A nanobody against an HPt domain protein from Treponema pedis

A histidine stands out on the helical surface that this nanobody faces, with lysines and a stretch of nonpolar side chains nearby. The target is an HPt domain-containing protein from Treponema pedis. Every structure and outcome here is computed, and none has been confirmed by experiment.

Target sequence: MNEPDMLNKNEAIERLGGDEEIYLELLKTFLDVYKNDEKEAAALKFLLQGSAEKIIEDTEVCENVRKEAHKIKGAAYTVGANLLGHAALAIEAFFKDGNTSFNEESSDRLQSLLKEFSDIYEKTIMEIAKCIS

Starting nanobody: QVQLQESGGGLVQAGGSLRLSCKASGITFSDALVTWYRQAPGKERELVALIFFGDYTLTVDSVKGRFTISRDNVQNTVYLEMNNLKPEDTAVYYCNAYVYDSDAEYWGQGTQVTVSS

Predicted complex (target, then binder):
Amino acid sequence: MNEPDMLNKNEAIERLGGDEEIYLELLKTFLDVYKNDEKEAAALKFLLQGSAEKIIEDTEVCENVRKEAHKIKGAAYTVGANLLGHAALAIEAFFKDGNTSFNEESSDRLQSLLKEFSDIYEKTIMEIAKCIS
Amino acid sequence: QVQLQESGGGLVQAGGSLRLSCKASGITFSDALVTWYRQAPGKERELVALIFFGDYTLTVDSVKGRFTISRDNVQNTVYLEMNNLKPEDTAVYYCNAYVYDSDAEYWGQGTQVTVSS
């Protein structure tokens, strides 16, 4: 594997007391939630396809993005997808502290964070699919 | 300063029920992976149930259908409801929380569950 590991499986399994069967169930649950739970899948698609300019125009949208990033961060870390978790954390932190003052520089920064999240998410999903066939 | 306190253990006849509680102070359970473990005498500690992604749960096969894990975010407490208890469920039950943001793991002191035949 020439790329950084998308799944830190040994770390995640260790937190589960070494239970590999439960780890596989966690991976299956991750995919099921983000493919088949309409609410969570729609929220994820918004992060993957969203425009930073459109997001920062609406305070309610900003809060929804922050909340979804927080949820995905937790799910990612649970399965050992640490790079995805870090990407989600960066998006969450962009909106933390109640910052509602945005400009072109901050809009460009958010767009970069969304792009990085999307790239890492795609690689992560491919790796999870390999683990569970 | 972080504490996990288990309670609700005790002696119960086979077929009976118990509800364990794990109350947290110093951390917020909604931000953690919360797991119940158990350790029987002379055995290694084993995972029993976990709650994750908000309210999704998993239980190991040996207790599936009998044990249910749940969370009350207002009380900052995780529960393990144990029904149709068997002598092989006899163990010390431990609450574990892993907080991702701080990369920190916490254990409770454990609560004894004894199931008599």

Numbering runs sequentially along each chain and follows no antibody scheme. At the start, the binder's CDR2 lies across the target's nonpolar stretch, Asp31 in CDR1 hydrogen-bonds to target His70, and Asp101 in CDR3 pairs with target Lys73. Framework Tyr37 hydrogen-bonds to the target backbone at Arg15 and Gly17. Each trial makes changes to the parent, the best binder so far, and is compared with it.

Problem 1. Would changing leucine 50 to phenylalanine and phenylalanine 53 to serine, both in CDR2, hurt how this binder sticks to the target?

Solution. Yes, it is predicted to hurt. Phe50 keeps target Leu26 and adds Leu16 and Ile22. Ser53 hydrogen-bonds to the backbone of target Lys71, but gives up the ring's packing on Thr29, Phe30, Thr78 and Val79. That lost nonpolar contact may outweigh the gains. The starting design remains the parent.

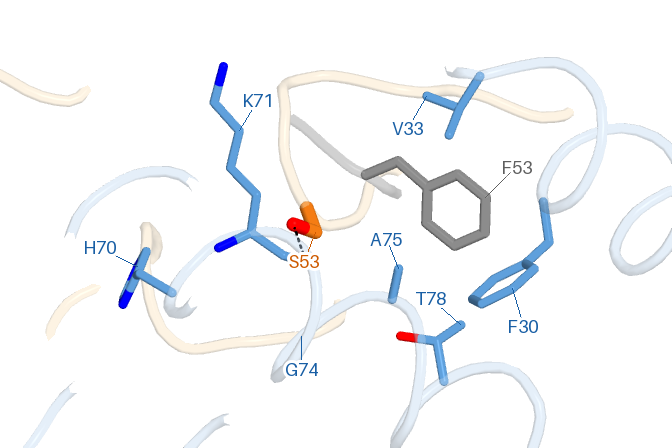
Phenylalanine 53 to serine near target Phe30, Lys71 and Ala75, with the old side chain gray, the new one orange and target residues blue. Dashes in these pictures mark polar contacts in a single prediction; some don't hold up in repeat predictions, and the text doesn't count them.

Problem 2. Say whether changing leucine 50 to tyrosine and, in CDR3, tyrosine 100 to arginine raises binding.

Solution. It doesn't; predicted binding falls sharply. In the parent, Leu50 touches target Leu26, while Tyr100 rests on target Tyr77 and Thr78 and hydrogen-bonds to the latter. The variant cannot be placed reliably, so its contacts offer no explanation.

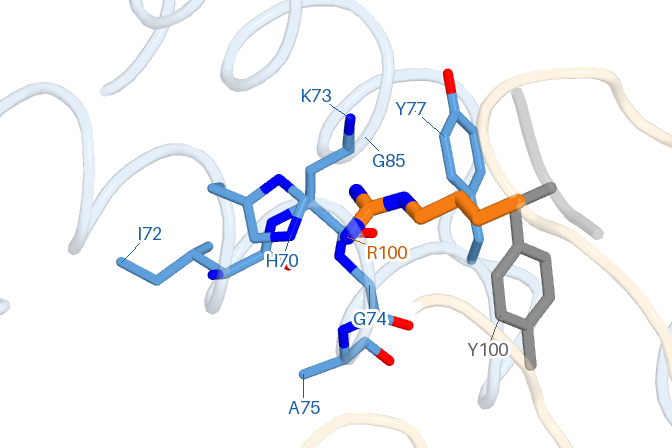
Tyrosine 100 to arginine, laid onto the parent's pose, near target Lys73, Gly74 and Tyr77.

Problem 3. Is this binder improved by changing phenylalanine 53 to leucine and tyrosine 100 to lysine?

Solution. It appears not; modelled binding worsens greatly. Leu53 touches only target Gly74, leaving the hollow around Phe30, Ala75 and Val79 that the ring occupied. Lys100 forms a salt bridge with target Glu11, but loses Thr78 and sits near the like-charged Arg15. Either change could be responsible.

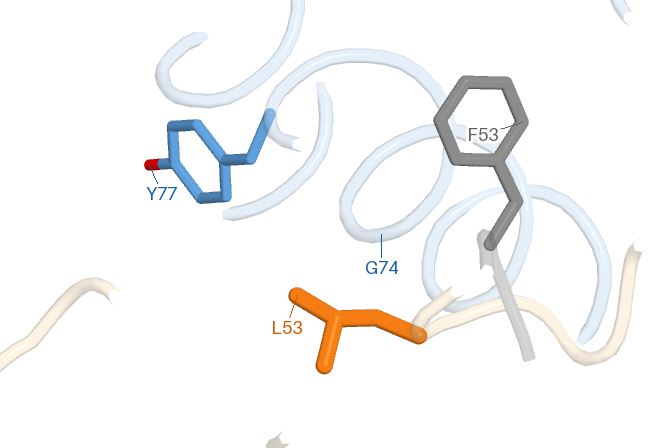
Phenylalanine 53 to leucine, with the parent laid onto the new pose, beside target Gly74 and Tyr77.

Problem 4. Should tyrosine 56 to arginine in CDR2, with tyrosine 100 to lysine, be considered a gain-of-binding variant?

Solution. No, it is predicted to lose a great deal of binding. The parent's Tyr56 lies against target Thr29 and Val33 and hydrogen-bonds to Asp37. Arginine could in principle pair with that aspartate, but no dependable pose emerges, and the cause stays open.

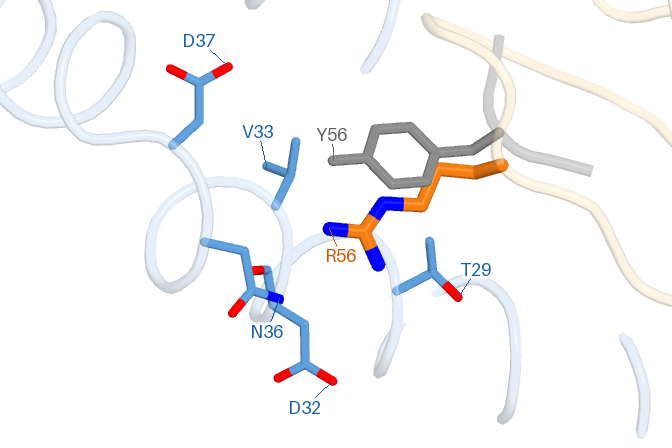
Tyrosine 56 to arginine near target Thr29, Val33 and Asp37.

Problem 5. Does changing phenylalanine 52 to histidine and leucine 58 to histidine, both in CDR2, strengthen the binder's hold?

Solution. No, the computed hold gets much weaker. His52 keeps target Leu26 and Thr78 but loses Thr29. His58 gains a hydrogen bond to target Glu25 but leaves Leu26, as does the binder's Leu50. Polar rings probably make a poorer cover for this greasy patch.

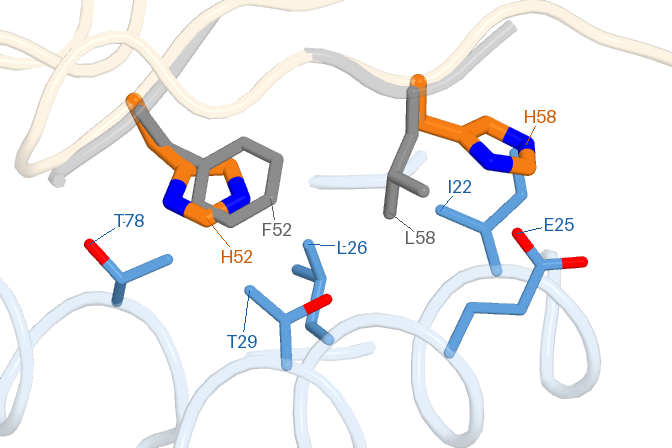
Leucine 58 to histidine and phenylalanine 52 to histidine around target Glu25, Leu26 and Thr78.

Problem 6. Would changing leucine 58 to asparagine and, in CDR3, tyrosine 98 to serine hurt binding?

Solution. Yes, it is expected to hurt badly. Asn58 trades packing on target Ile22, Glu25 and Leu26 for hydrogen bonds to Glu25 and Thr29. Ser98 hardly reaches target Arg15, against which the tyrosine lay. The binder shifts and its Tyr37 loses its backbone bonds, suggesting that the shorter side chains no longer hold it in place.

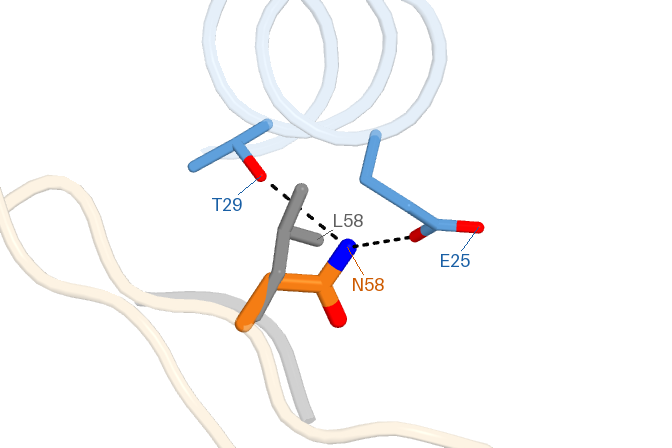
Leucine 58 to asparagine, with the parent laid onto the new pose, beside target Glu25 and Thr29.

Problem 7. Say whether changing phenylalanine 53 to isoleucine and tyrosine 100 to lysine raises binding.

Solution. It doesn't; it lowers predicted binding steeply. Ile53 sits against target His70 and Gly74, outside the ring's hollow, and Lys100 again exchanges target Thr78 for a salt bridge to Glu11. Being hydrophobic seems insufficient at 53, although the lysine clouds the comparison.

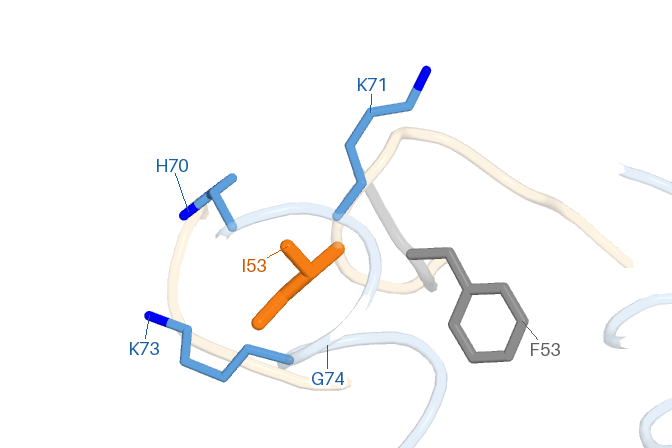
Phenylalanine 53 to isoleucine, with the parent laid onto the new pose, near target His70 and Gly74.

Problem 8. Is this binder improved by changing tyrosine 56 to tryptophan and tyrosine 100 to lysine?

Solution. It appears not; binding is modelled as far worse. Trp56 keeps target Val33 and reaches Tyr34 and Ala75, but drops Thr29 and the bond to Asp37. Lys100 pairs with target Glu11 as before. The binder's Phe53 also loses target Thr29, so the larger ring may be disturbing its neighbor.

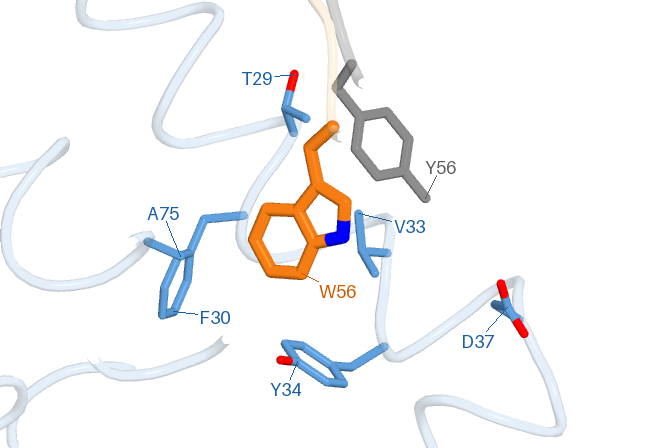
Tyrosine 56 to tryptophan among target Val33, Tyr34, Asp37 and Ala75.

Problem 9. Should phenylalanine 52 to proline, with leucine 58 to asparagine, be considered a gain-of-binding variant?

Solution. No, the predicted loss is large. Pro52 retains target Leu26 and Thr78 but not Thr29. Asn58 hydrogen-bonds to target Glu25 and leaves Leu26, while the binder's Phe53 slips off target Val79. Again, a new polar bond seems not to repay thinner nonpolar packing.

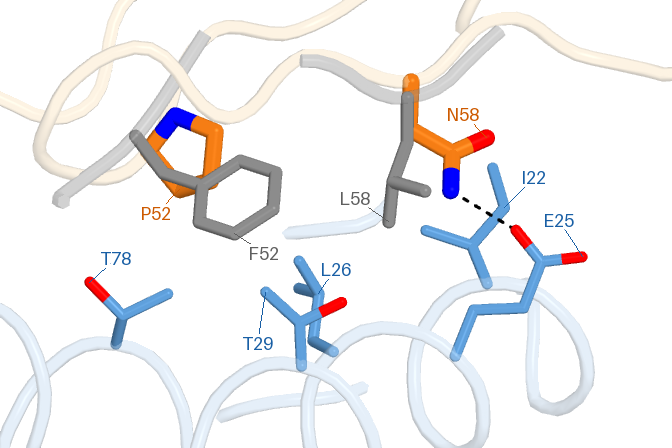
Leucine 58 to asparagine and phenylalanine 52 to proline near target Glu25, Leu26 and Thr29.

Problem 10. Does changing phenylalanine 53 to tryptophan and tyrosine 100 to lysine strengthen the binder's hold?

Solution. No, the expected hold is far weaker. Trp53 is aromatic but meets only target Gly74, perhaps because it is too bulky for the hollow. Lys100 once more reaches target Glu11 and loses Thr78, so the blame cannot be divided.

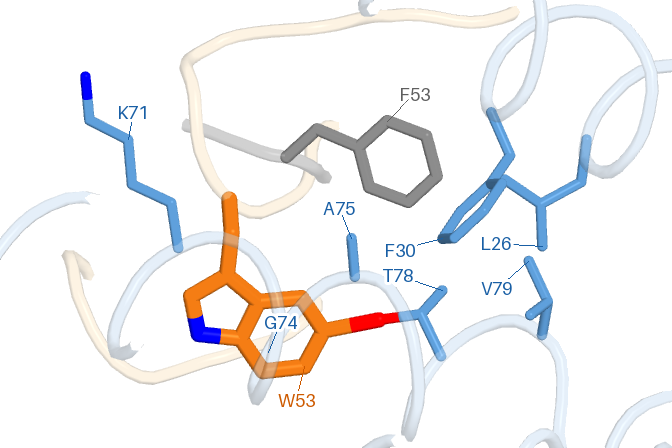
Phenylalanine 53 to tryptophan near target Phe30, Gly74, Ala75 and Val79.

Problem 11. Would changing leucine 58 to arginine and tyrosine 100 to serine hurt binding?

Solution. Yes, the model has it hurting severely. Arg58 forms a salt bridge with target Glu25 and a hydrogen bond to Thr29, but abandons Ile22 and Leu26. Ser100 touches target Gly74 and Tyr77 and loses Thr78, and the pose moves. An exposed salt bridge competes with water and may be worth less than the leucine's packing.

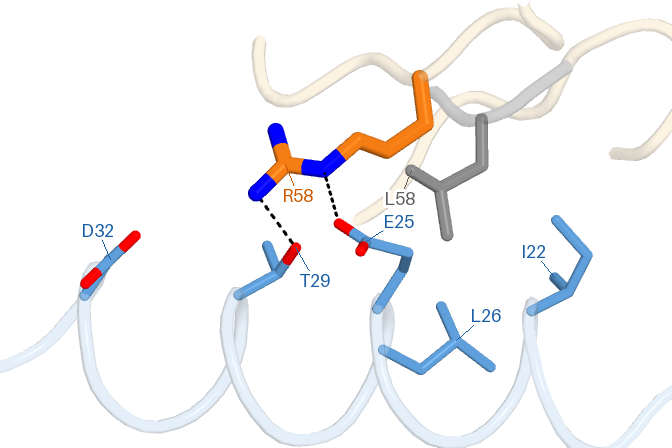
Leucine 58 to arginine near target Ile22, Glu25, Leu26 and Thr29.

Problem 12. Say whether changing leucine 58 to glycine and tyrosine 100 to histidine raises binding.

Solution. It doesn't; computed binding drops a long way. Gly58 has no side chain to cover target Ile22 and Leu26, and His100 keeps only target Tyr77. The binder shifts and its Tyr37 loses its backbone bonds, which fits the idea that Leu58 helps seat it.

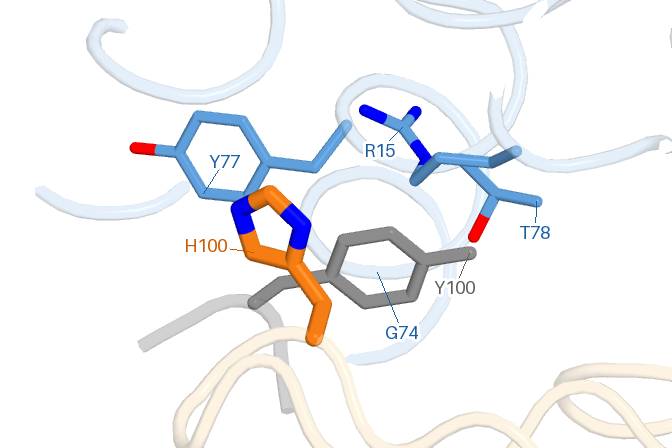
Tyrosine 100 to histidine near target Gly74, Tyr77 and Thr78.

Problem 13. Is this binder improved by changing phenylalanine 53 to lysine and, in CDR3, aspartate 101 to glycine?

Solution. It appears not; predicted binding is much worse. The changes put a charge where a ring met nonpolar residues and remove the acid that paired with target Lys73. Both are plausible costs, but the pose is too uncertain to confirm either.

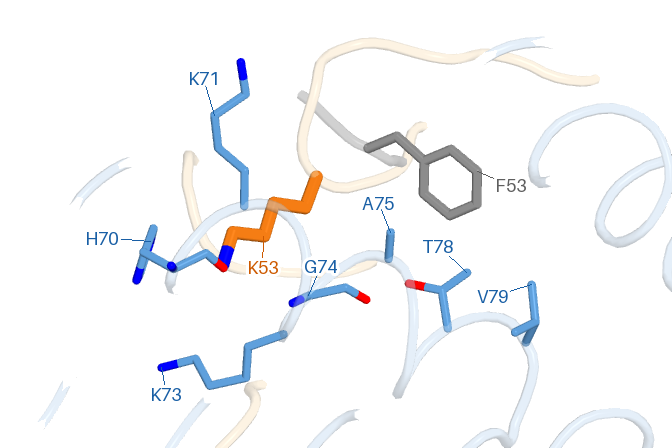
Phenylalanine 53 to lysine, laid onto the parent's pose, near target Lys71, Ala75 and Val79.

Problem 14. Should glycine 54 to lysine with tyrosine 56 to lysine, both in CDR2, be considered a gain-of-binding variant?

Solution. Yes, it is predicted to gain binding. Gly54 made no lasting contact, whereas Lys54 forms a salt bridge with target Glu40, despite the nearby positive Lys71. Lys56 loses the bond to target Asp37, but its long chain still lies on Thr29 and Val33. Reaching Glu40 while keeping that packing may explain the gain, though neither change is tested alone. This variant becomes the parent.

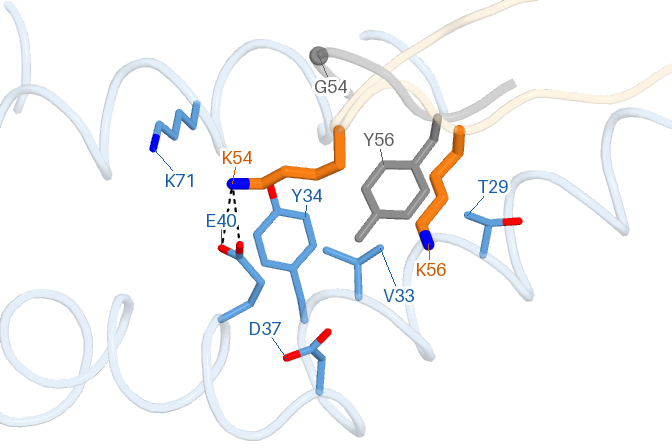
Tyrosine 56 to lysine and glycine 54 to lysine near target Thr29, Val33, Glu40 and Lys71.

Problem 15. Does changing lysine 54 to glutamine and tyrosine 100 to proline strengthen the binder's hold?

Solution. Yes, it strengthens modelled binding. Gln54 hydrogen-bonds to target Glu40 and touches Val33, without placing a charge beside Lys71. Pro100 keeps target Gly74 and Tyr77 but gives up Thr78, which the binder's Leu33 now contacts. Relieved repulsion or a stiffer CDR3 could each contribute, and the tyrosine's hydrogen bond looks dispensable. Both changes pass into the new parent.

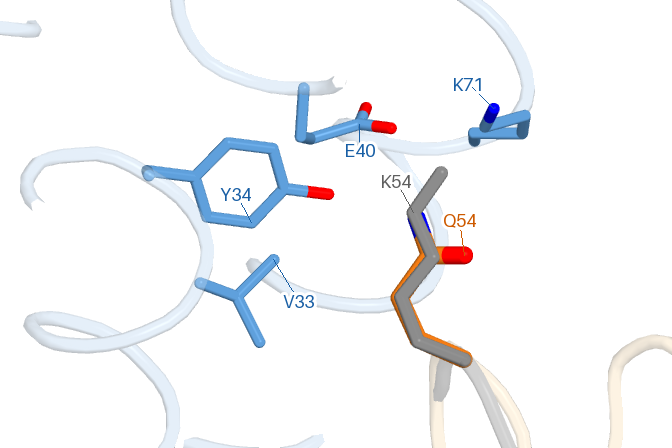
Lysine 54 to glutamine near target Val33, Glu40 and Lys71.

Problem 16. Would changing phenylalanine 53 to valine and proline 100 to leucine hurt binding?

Solution. Yes, it is predicted to hurt greatly. Leu100 touches target Gly74 and Tyr77 just as proline did, but Val53 leaves the hollow and meets only Gly74. The contacts point toward the missing ring, though losing proline's rigidity may also matter.

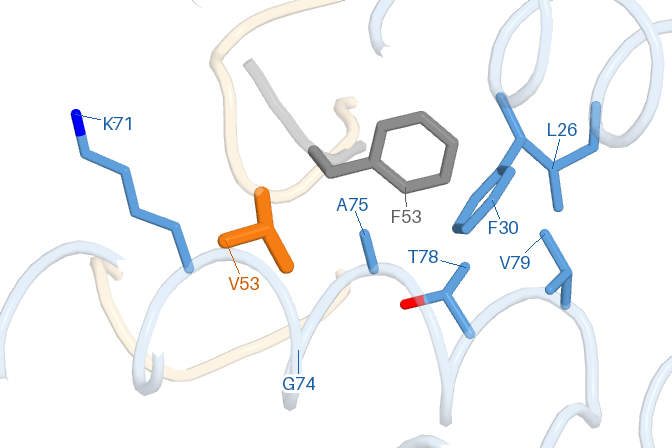
Phenylalanine 53 to valine near target Phe30, Gly74, Ala75 and Val79.

Problem 17. Say whether changing leucine 33 to asparagine, in CDR1, and tyrosine 98 to arginine raises binding.

Solution. It doesn't; predicted binding is about flat. Asn33 replaces packing on target Thr78 with a hydrogen bond. Arg98 still lies against target Arg15 despite their like charges. These positions may be tolerant, or the effects may cancel. The parent stays.

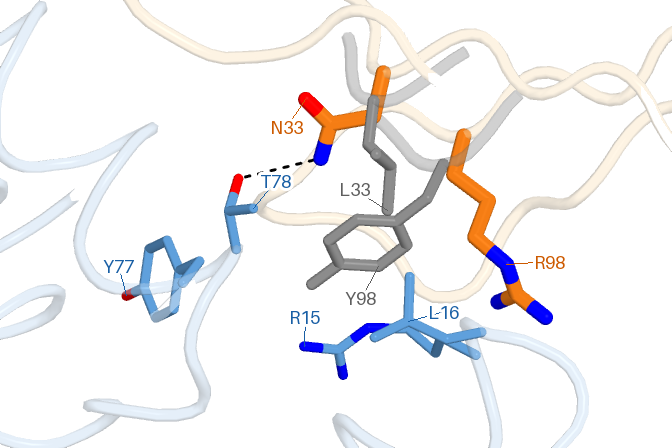
Tyrosine 98 to arginine and leucine 33 to asparagine near target Arg15 and Thr78.

Problem 18. Is this binder improved by changing phenylalanine 53 to leucine and tyrosine 98 to glutamine?

Solution. It appears not; computed binding falls heavily. Gln98 stays on target Arg15 and adds a hydrogen bond to its backbone. Leu53 touches target Tyr34 and Ala75 but loses Thr29, Phe30, Thr78 and Val79, making it the likelier cause.

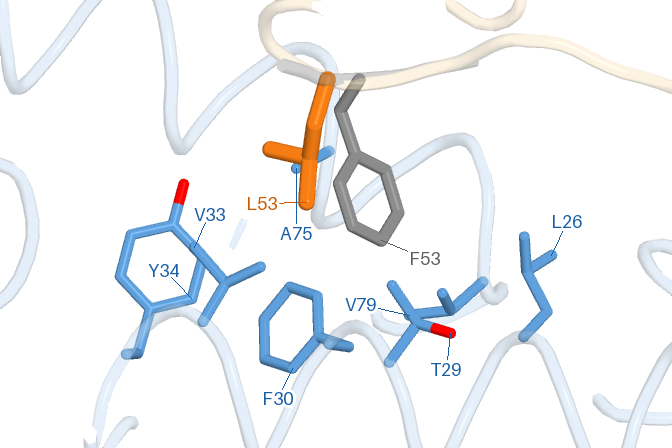
Phenylalanine 53 to leucine among target Phe30, Tyr34, Ala75 and Val79.

The best design comes from trial 15 and carries glycine 54 to glutamine, tyrosine 56 to lysine and tyrosine 100 to proline. It is predicted to bind far better than the start, with a confidently modelled interface.

Final nanobody: QVQLQESGGGLVQAGGSLRLSCKASGITFSDALVTWYRQAPGKERELVALIFFQDKTLTVDSVKGRFTISRDNVQNTVYLEMNNLKPEDTAVYYCNAYVPDSDAEYWGQGTQVTVSS

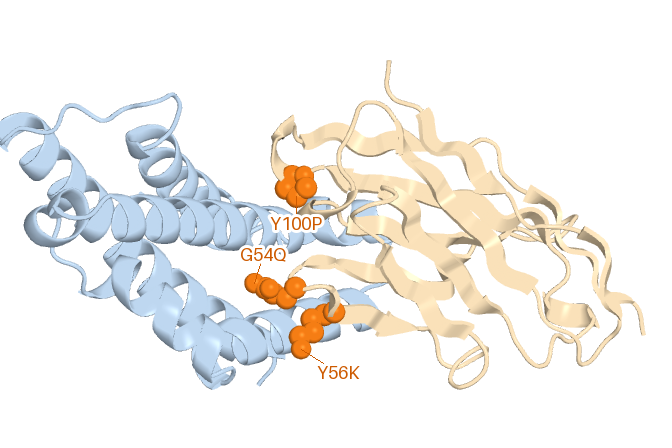
The whole final complex, with the target pale blue, the binder pale orange and side chains that differ from the start as orange spheres.

The predictions favor a nonpolar CDR2 core. They want phenylalanine at 53, against target Thr29, Phe30, Ala75, Thr78 and Val79, with Phe52 and Leu58 covering target Leu26. Every variant that replaces one of these fares worse, although each carries a second change.

At the edges, they favor a side chain at 54 that reaches target Glu40, such as neutral glutamine, a lysine at 56 lying along target Thr29 and Val33, and a compact proline at 100 against target Gly74 and Tyr77. The best design also keeps the binder's polar links: Asp31 to target His70, Asp101 to target Lys73, and Tyr37 to the target backbone. Binder positions 33 and 98 seem more forgiving.

The predictions argue against resizing the ring at 53 and against trading core packing for polar bonds to target Glu25. Lysine or arginine at 100 also appears only in much poorer variants, even when the lysine gains a salt bridge.